The target is Cullin-5 from Poales, possibly a single domain of it: MECYENDFEDFLLKNTADYYSIKAQTWILEDSCPDYLLKAEECLKREKDRVAHYLHSSSEPKLSEKVQHELLTQYASQLLEKEHSGCHALLRDDKVEDLSRMYRIFSRITRGLEPVSQIFKQHVTNEGTALVKQAEDAASNKKP

The starting binder is a nanobody (VHH), numbered sequentially along its chain: EVQLVESGGGLVQAGGSLRLSCVASGITSDVYLYAWYRQPPGNERDWVATIGNYGTYYADSVKGRFTVSRDNAKNTLYLQMNSLEPEDTATYYCWDYFDNIWGQGTLVTVSS

Predicted complex (target, then binder):
Amino acid sequence: MECYENDFEDFLLKNTADYYSIKAQTWILEDSCPDYLLKAEECLKREKDRVAHYLHSSSEPKLSEKVQHELLTQYASQLLEKEHSGCHALLRDDKVEDLSRMYRIFSRITRGLEPVSQIFKQHVTNEGTALVKQAEDAASNKKP
Amino acid sequence: EVQLVESGGGLVQAGGSLRLSCVASGITSDVYLYAWYRQPPGNERDWVATIGNYGTYYADSVKGRFTVSRDNAKNTLYLQMNSLEPEDTATYYCWDYFDNIWGQGTLVTVSS
Repeated sequence: MECYENDFEDFLLKNTADYYSIKAQTWILEDSCPDYLLKAEECLKREKDRVAHYLHSSSEPKLSEKVQHELLTQYASQLLEKEHSGCHALLRDDKVEDLSRMYRIFSRITRGLEPVSQIFKQHVTNEGTALVKQAEDAASNKKP
Repeated sequence: EVQLVESGGGLVQAGGSLRLSCVASGITSDVYLYAWYRQPPGNERDWVATIGNYGTYYADSVKGRFTVSRDNAKNTLYLQMNSLEPEDTATYYCWDYFDNIWGQGTLVTVSS
């Protein structure tokens, strides 16, 4: 049963989108990918807590989607491609906890894991190619 | 850090009026959502009114008697309470939705 006006829910969704749009614009420039994702995860948790305590549960999926859209969906490529902290860097440096968080967060977004999977496949391919090259160099023993 | 301070509570006779204030200090946002809640003695907190950039909304129990407003320049939220009834007796709290910060509350007592 709808316990408050549809206009109130629309107002809430619009305010939420505007609020997080402004936050994302700042955070994407200031934070590493892992730090950004920590903040985004906290925002999603806070949104669920607000709904659980102070709003109707029917609003939770819509509010969560708004937060995900403004913080994550719109910035997915930028986050994954950050040179020193993006998905490639996390894989290179074996940042398991940060990668696990990235997987968890992006799995909730429609088609969110597709670019992560592509980067992972490229990383595995590059590691395999490098290992084959090392074996080839060792076998050829260019020092007579 | 955002802090909220309510004031304006007190003792008033039924039929009277009070205006509560909630002053927000610290770094605030141009996009805002604030609410008034009240907690009657021995009961849970009840929603009273909400104000944001796009409108105001009221609980049925206070419609037509209470008005929420905001002075953006002063970062101050107001609750004008008219035609007060003994059932309005409660500690009134303001809430900053996005920062999830509550004020300490201001007590309103409505005597019959």

Every structure and every effect on binding described here is predicted by computation, not measured.

The first variant makes the binder swaps G52->Y + F98->T, and the modelled interface deteriorates sharply. In the starting design, F98 in CDR3 lies against target N15, T16 and Y19, while G52 in CDR2 just grazes target F11 and N15. Threonine may cover too little of the first surface, or tyrosine may crowd the second. The variant cannot be placed reliably on the target, so both readings are inferences, and the starting design remains the current lead.

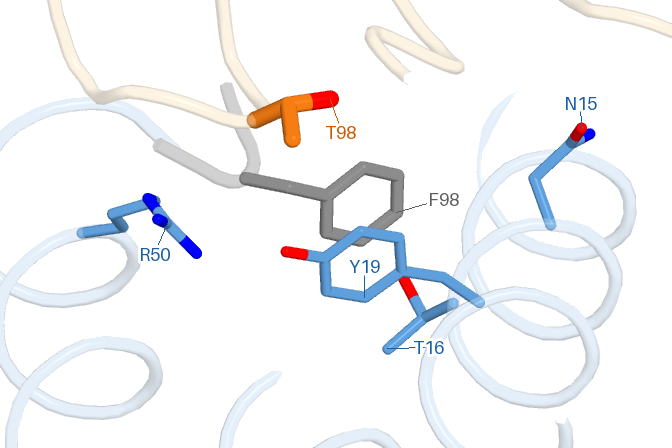
F98->T beside target N15, T16, Y19 and R50, with the old side chain in gray, the new one in orange and target residues in blue. Here and below, any dashes link polar atoms that lie close in one sampled model; the text follows the consensus of the predictions, so the two can differ.

With L33->W + G52->L + Y54->L, the modelled interface again deteriorates severely. Binder L33 in CDR1 originally rests on target F11, and binder Y54 in CDR2 covers target F11, K14 and N15 while hydrogen bonding to D18. No dependable complex emerges after the swaps. Enlarging two side chains beside the same target phenylalanine could leave too little room, though no single swap can be blamed.

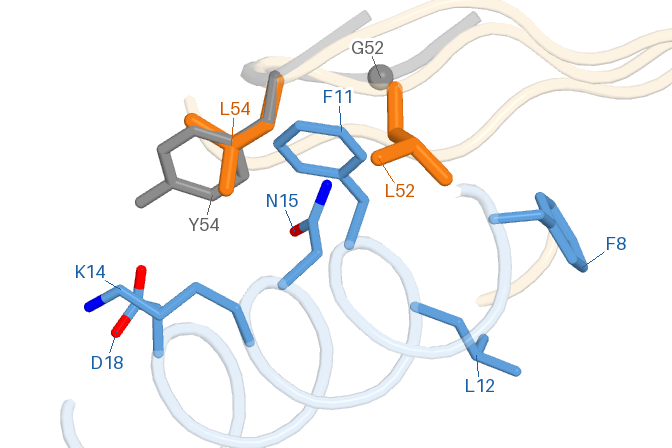
Y54->L and G52->L near target F11, K14, N15 and D18.

G52->S + Y57->H + N100->D improves the modelled interface. Serine adds a small hydroxyl group that hydrogen bonds to target N15, which glycine only brushed. H57 in CDR2 keeps a ring against target F8 and F11 but gives up the tyrosine's contact with D7, and binder L33 leaves target F11. In CDR3, D100 brings a negative charge to the edge of target R46 and R50. The new hydrogen bond and the complementary charge may both contribute, and all three swaps enter the current lead.

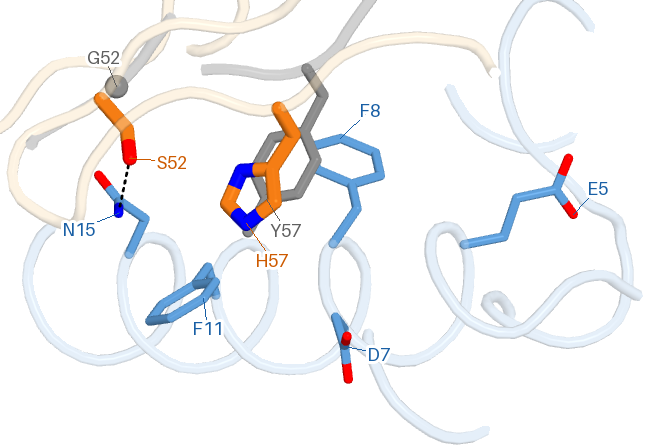
Y57->H and G52->S with target D7, F8, F11 and N15.

A large deterioration of the modelled interface follows Y97->H + F98->G. In the current lead, Y97 in CDR3 sits against target L12, R50 and L55 and hydrogen bonds to E47, while its neighbor F98 covers target N15, T16 and Y19. Histidine has a shorter reach and glycine has no side chain, so the loop probably loses much of its fit against these helices. The variant has no trustworthy placement and is dropped.

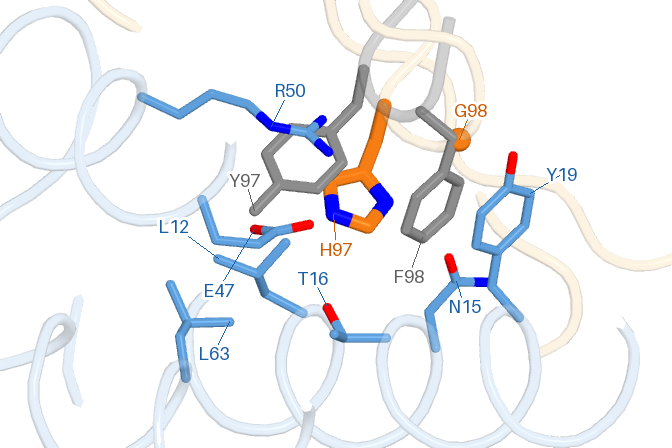
Y97->H and F98->G among target L12, N15, T16, Y19, E47 and R50.

The modelled interface also deteriorates greatly with S52->P + A59->P + F98->I. Proline at binder position 52 removes the hydroxyl that bonds to target N15, and A59 had only a glancing contact with target Y4. Both prolines could distort CDR2, while branched isoleucine cannot reproduce the flat face that F98 offers target Y19. These remain possibilities, since the new contacts cannot be established.

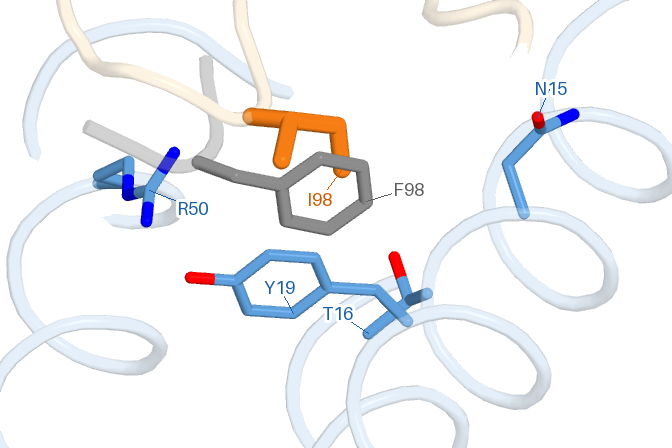
F98->I next to target N15, T16, Y19 and R50.

Y97->V + F98->W + D100->K, all in CDR3, makes the modelled interface deteriorate steeply. Valine cannot keep the tyrosine's hydrogen bond to target E47, tryptophan needs more room than phenylalanine along target T16 and Y19, and lysine puts a positive charge near target R46 and R50. Any of these could explain why the variant finds no convincing position on the target.

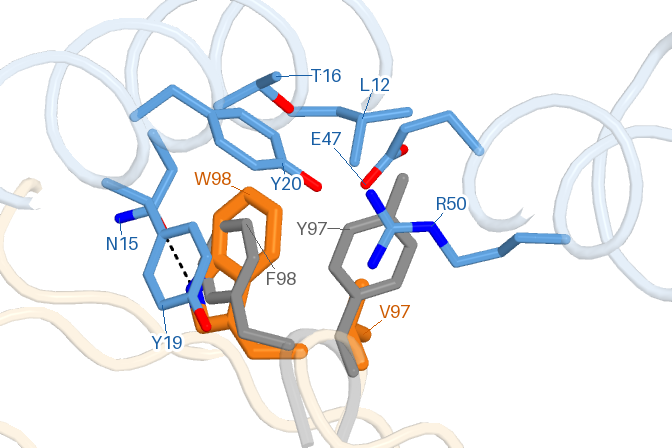
F98->W and Y97->V with target L12, T16, Y19, E47 and R50.

For L33->P + F98->L, the modelled interface deteriorates markedly. Binder L33 touches target L12 in the current lead, and proline may both remove that contact and disturb the CDR1 backbone. Leucine keeps position 98 hydrophobic but lacks the ring that lies along target N15, T16 and Y19. No reliable complex results, which suggests that shape matters there, although the proline could equally be responsible.

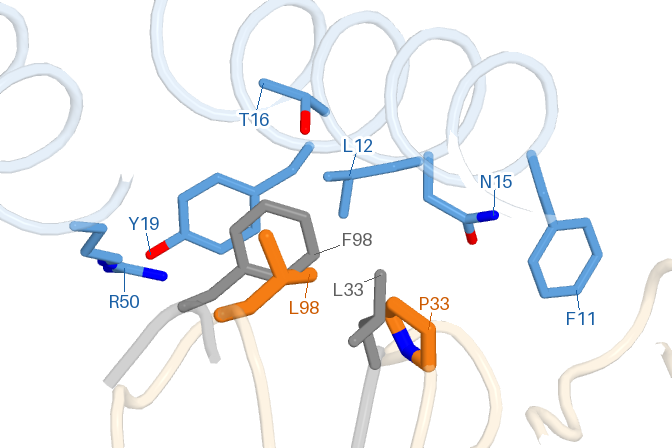
F98->L and L33->P near target F11, L12, N15, T16 and Y19.

With Y58->Q + F98->Y, the modelled interface improves. Y98 preserves the ring contacts with target N15, T16 and Y19, and its hydroxyl adds hydrogen bonding to the side chains and backbone of N15 and T16. Binder D100 also gains a salt bridge to target R50. Position 58 in CDR2 stays peripheral, trading a faint contact with target Y4 for one with C3. The contacts point toward Y98 without isolating its effect, and both swaps are carried forward.

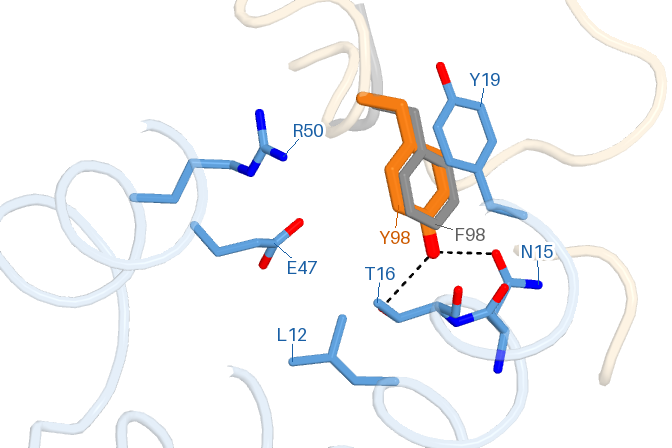
F98->Y beside target L12, N15, T16 and Y19.

Under Y32->S + Y97->A, the modelled interface deteriorates. A97 retains the backbone hydrogen bond to target R50 but loses the tyrosine's packing against target L12, E47, R50 and L55 and its hydrogen bond to E47. The salt bridge from binder D100 disappears too. Binder S32 in CDR1 and N53 in CDR2 gain backbone hydrogen bonds to target N15, apparently too little to offset the missing ring. The current lead stands.

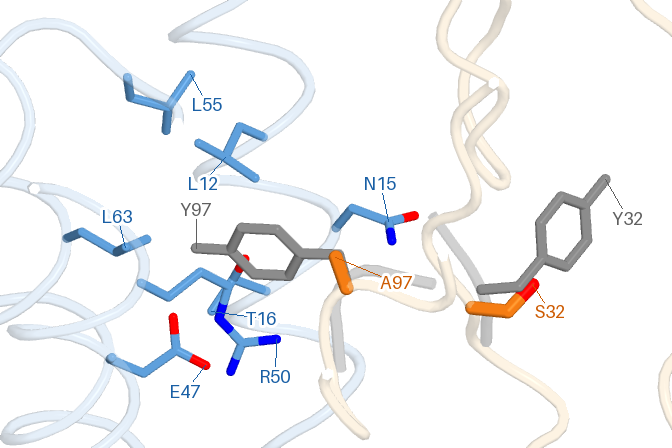
Y97->A and Y32->S among target L12, N15, E47, R50 and L55.

N53->L + W95->Y + Y98->V causes a severe deterioration of the modelled interface. Binder N53 only skims target N15, whereas W95 in CDR3 lies against target R50 and Y54. Tyrosine offers that patch a smaller ring, and valine at 98 has neither the ring nor the hydroxyl used at target N15, T16 and Y19. Reduced CDR3 contact is a plausible cause, but the variant's placement is too uncertain to confirm it.

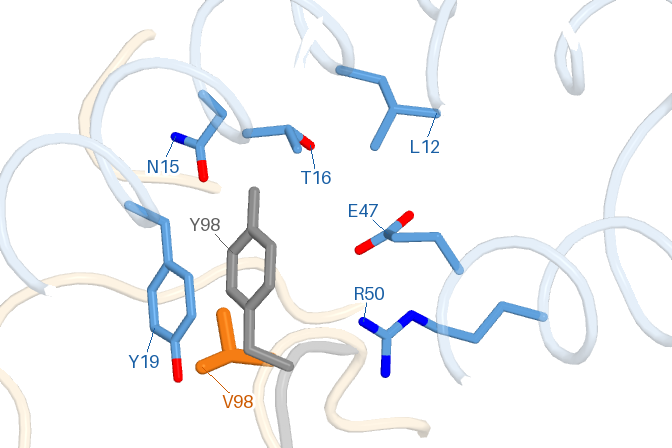
Y98->V, with the variant laid onto the earlier design's pose, near target N15, T16, Y19 and R50.

The modelled interface improves with T50->I + Y54->S + T56->A, all in CDR2. Isoleucine reaches both target F8 and F11, where threonine met only F8, and A56 lightly touches F11. Binder L33 shifts from target L12 to F11, framework Y37 gains target F8, and the backbone of binder Y98 bonds to target R50. Meanwhile, S54 gives up the tyrosine's packing and its hydrogen bond to target D18. Better nonpolar coverage of the two phenylalanines may outweigh that loss, and this variant becomes the current lead.

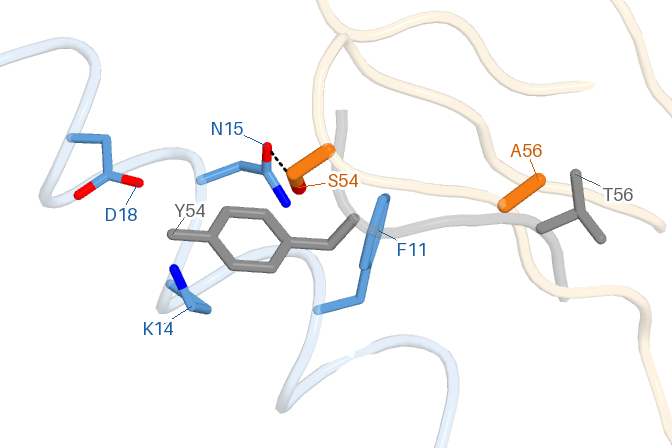
Y54->S and T56->A with target F11, K14, N15 and D18.

After I50->S + S54->Y + Y98->F, the modelled interface deteriorates. S50 still touches target F8 and F11, but it is a small, polar partner for aromatic rings. F98 loses the hydroxyl's hydrogen bonds to target N15 and T16, binder Y37 leaves target F8, and binder D100 loses a salt bridge to target R46. The restored binder Y54 recovers its bond to target D18, yet this does not rescue the combination.

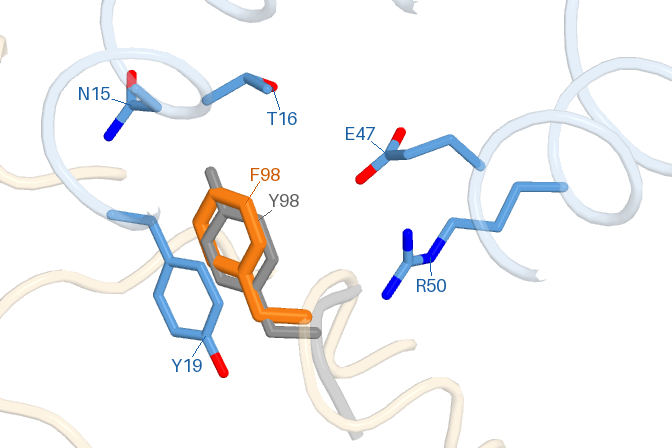
Y98->F beside target N15, T16, Y19, E47 and R50.

S29->D + D30->S + Y98->F leaves the modelled interface essentially unchanged. In CDR1, D29 forms a new salt bridge with target K23, while position 30 makes no lasting contact before or after. F98 lacks the hydroxyl's bonds but keeps its ring on target T16 and Y19 and its backbone bonds to R46 and R50. Either the hydroxyl contributes little or the salt bridge compensates, and the current lead is retained.

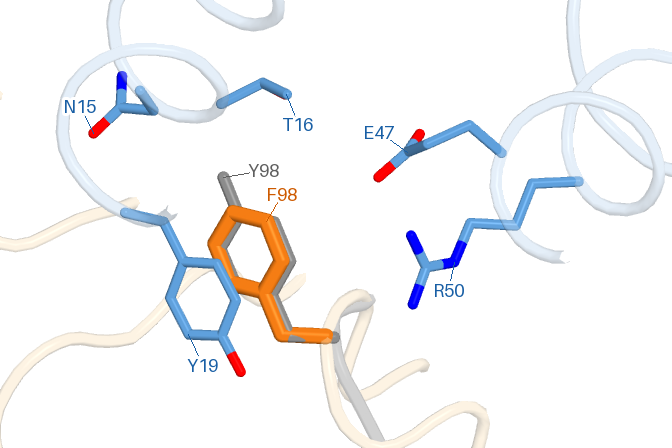
Y98->F with target N15, T16, Y19, E47 and R50 around it.

The modelled interface likewise holds steady with D30->S + Y34->L + Y98->F. Neither CDR1 position engages the target consistently, and F98 lies against target N15, T16 and Y19. With no new salt bridge to compensate, the ring appears to matter more than the hydroxyl. This also suggests that the deterioration with I50->S + S54->Y + Y98->F owes more to its CDR2 swaps. None of these changes is carried forward.

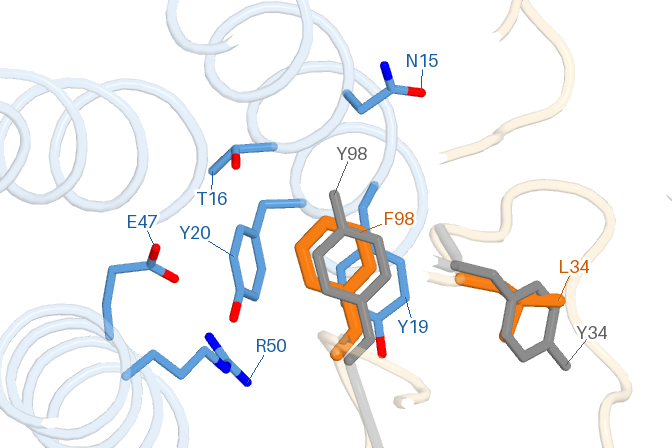
Y98->F and Y34->L, shown with target N15, T16, Y19 and Y20.

With I50->Y + S54->T + Y97->T, the modelled interface deteriorates sharply. T97 still touches target R50 but loses L12 and E47, along with the hydrogen bonds to E47 and R50. Binder Y50 meets target F8 without reaching F11, and binder Y37 loses F8, while T54 remains marginal. The variant seems to weaken both the CDR3 fit and the coverage of the phenylalanines, and it is set aside.

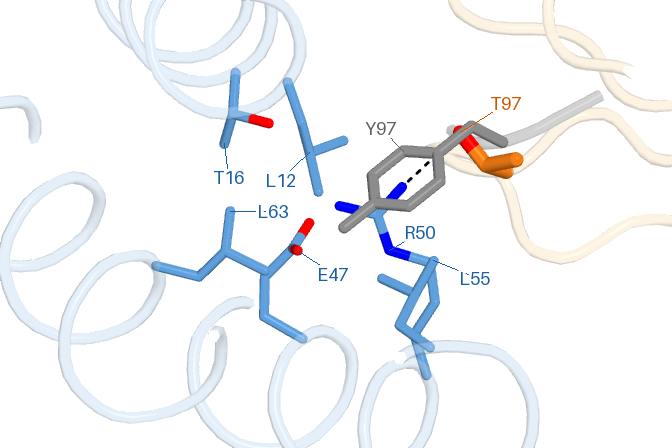
Y97->T among target L12, T16, E47, R50 and L55.

G55->L + Y97->A + D99->S brings a large deterioration of the modelled interface. Alanine again removes the ring that contacts target L12, E47 and R50. G55 in CDR2 and D99 in CDR3 only graze target F11 and R46, respectively. The earlier variant containing Y97->A still formed a defined complex and this one does not, so added bulk at 55 or lost charge at 99 may compound the damage, though the two variants also differ elsewhere.

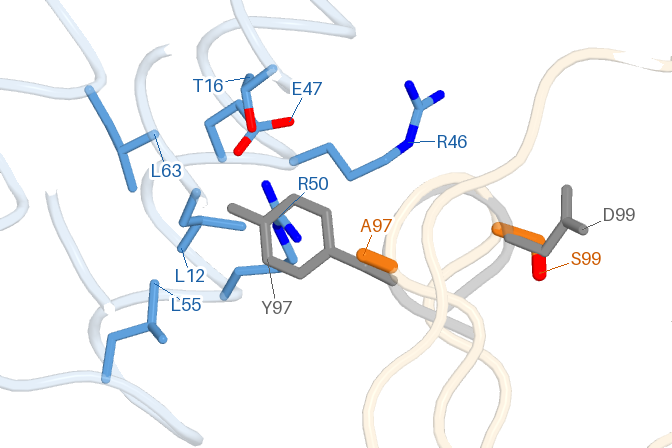
Y97->A and D99->S near target L12, R46, E47 and R50.

The best design overall carries T50->I + G52->S + Y54->S + T56->A + Y57->H + Y58->Q + F98->Y + N100->D. Its modelled interface improves greatly on the start and is predicted with confidence. Its sequence is: EVQLVESGGGLVQAGGSLRLSCVASGITSDVYLYAWYRQPPGNERDWVAIISNSGAHQADSVKGRFTVSRDNAKNTLYLQMNSLEPEDTATYYCWDYYDDIWGQGTLVTVSS

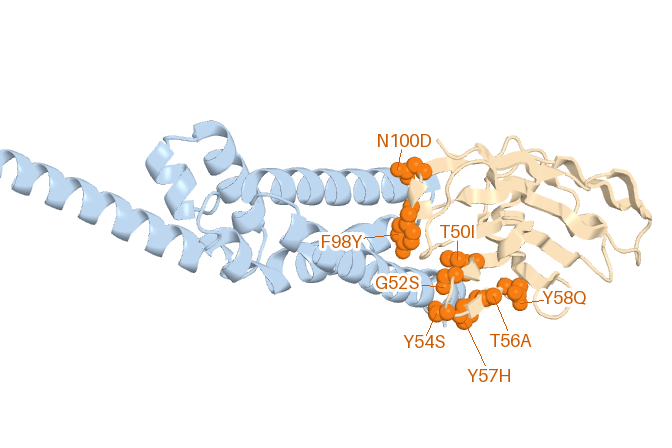
The whole final complex, with the target in pale blue, the binder in pale orange and side chains that differ from the start as orange spheres.

The predictions favor a binder with an aromatic CDR3. At position 97 they favor tyrosine, whose ring meets target L12 and R50 and whose hydroxyl reaches E47. At 98, either tyrosine or phenylalanine suits target T16 and Y19. Binder W95 and framework W102 cover target Y54, and an acidic residue at 100 complements target R46 and R50.

Around target F8 and F11, the predictions favor a largely nonpolar surface, supplied by binder I50 together with L33, Y37, W47 and H57. A small hydrogen-bonding side chain at 52 suits target N15, whereas a large ring at binder position 54 and its bond to target D18 appear dispensable.

The combinations to avoid are those that replace Y97, put anything tried other than phenylalanine or tyrosine at 98, or place a bulky residue or proline at 52. Because every variant combines several swaps, these preferences rest on recurring patterns in the predictions, not on tests of single residues.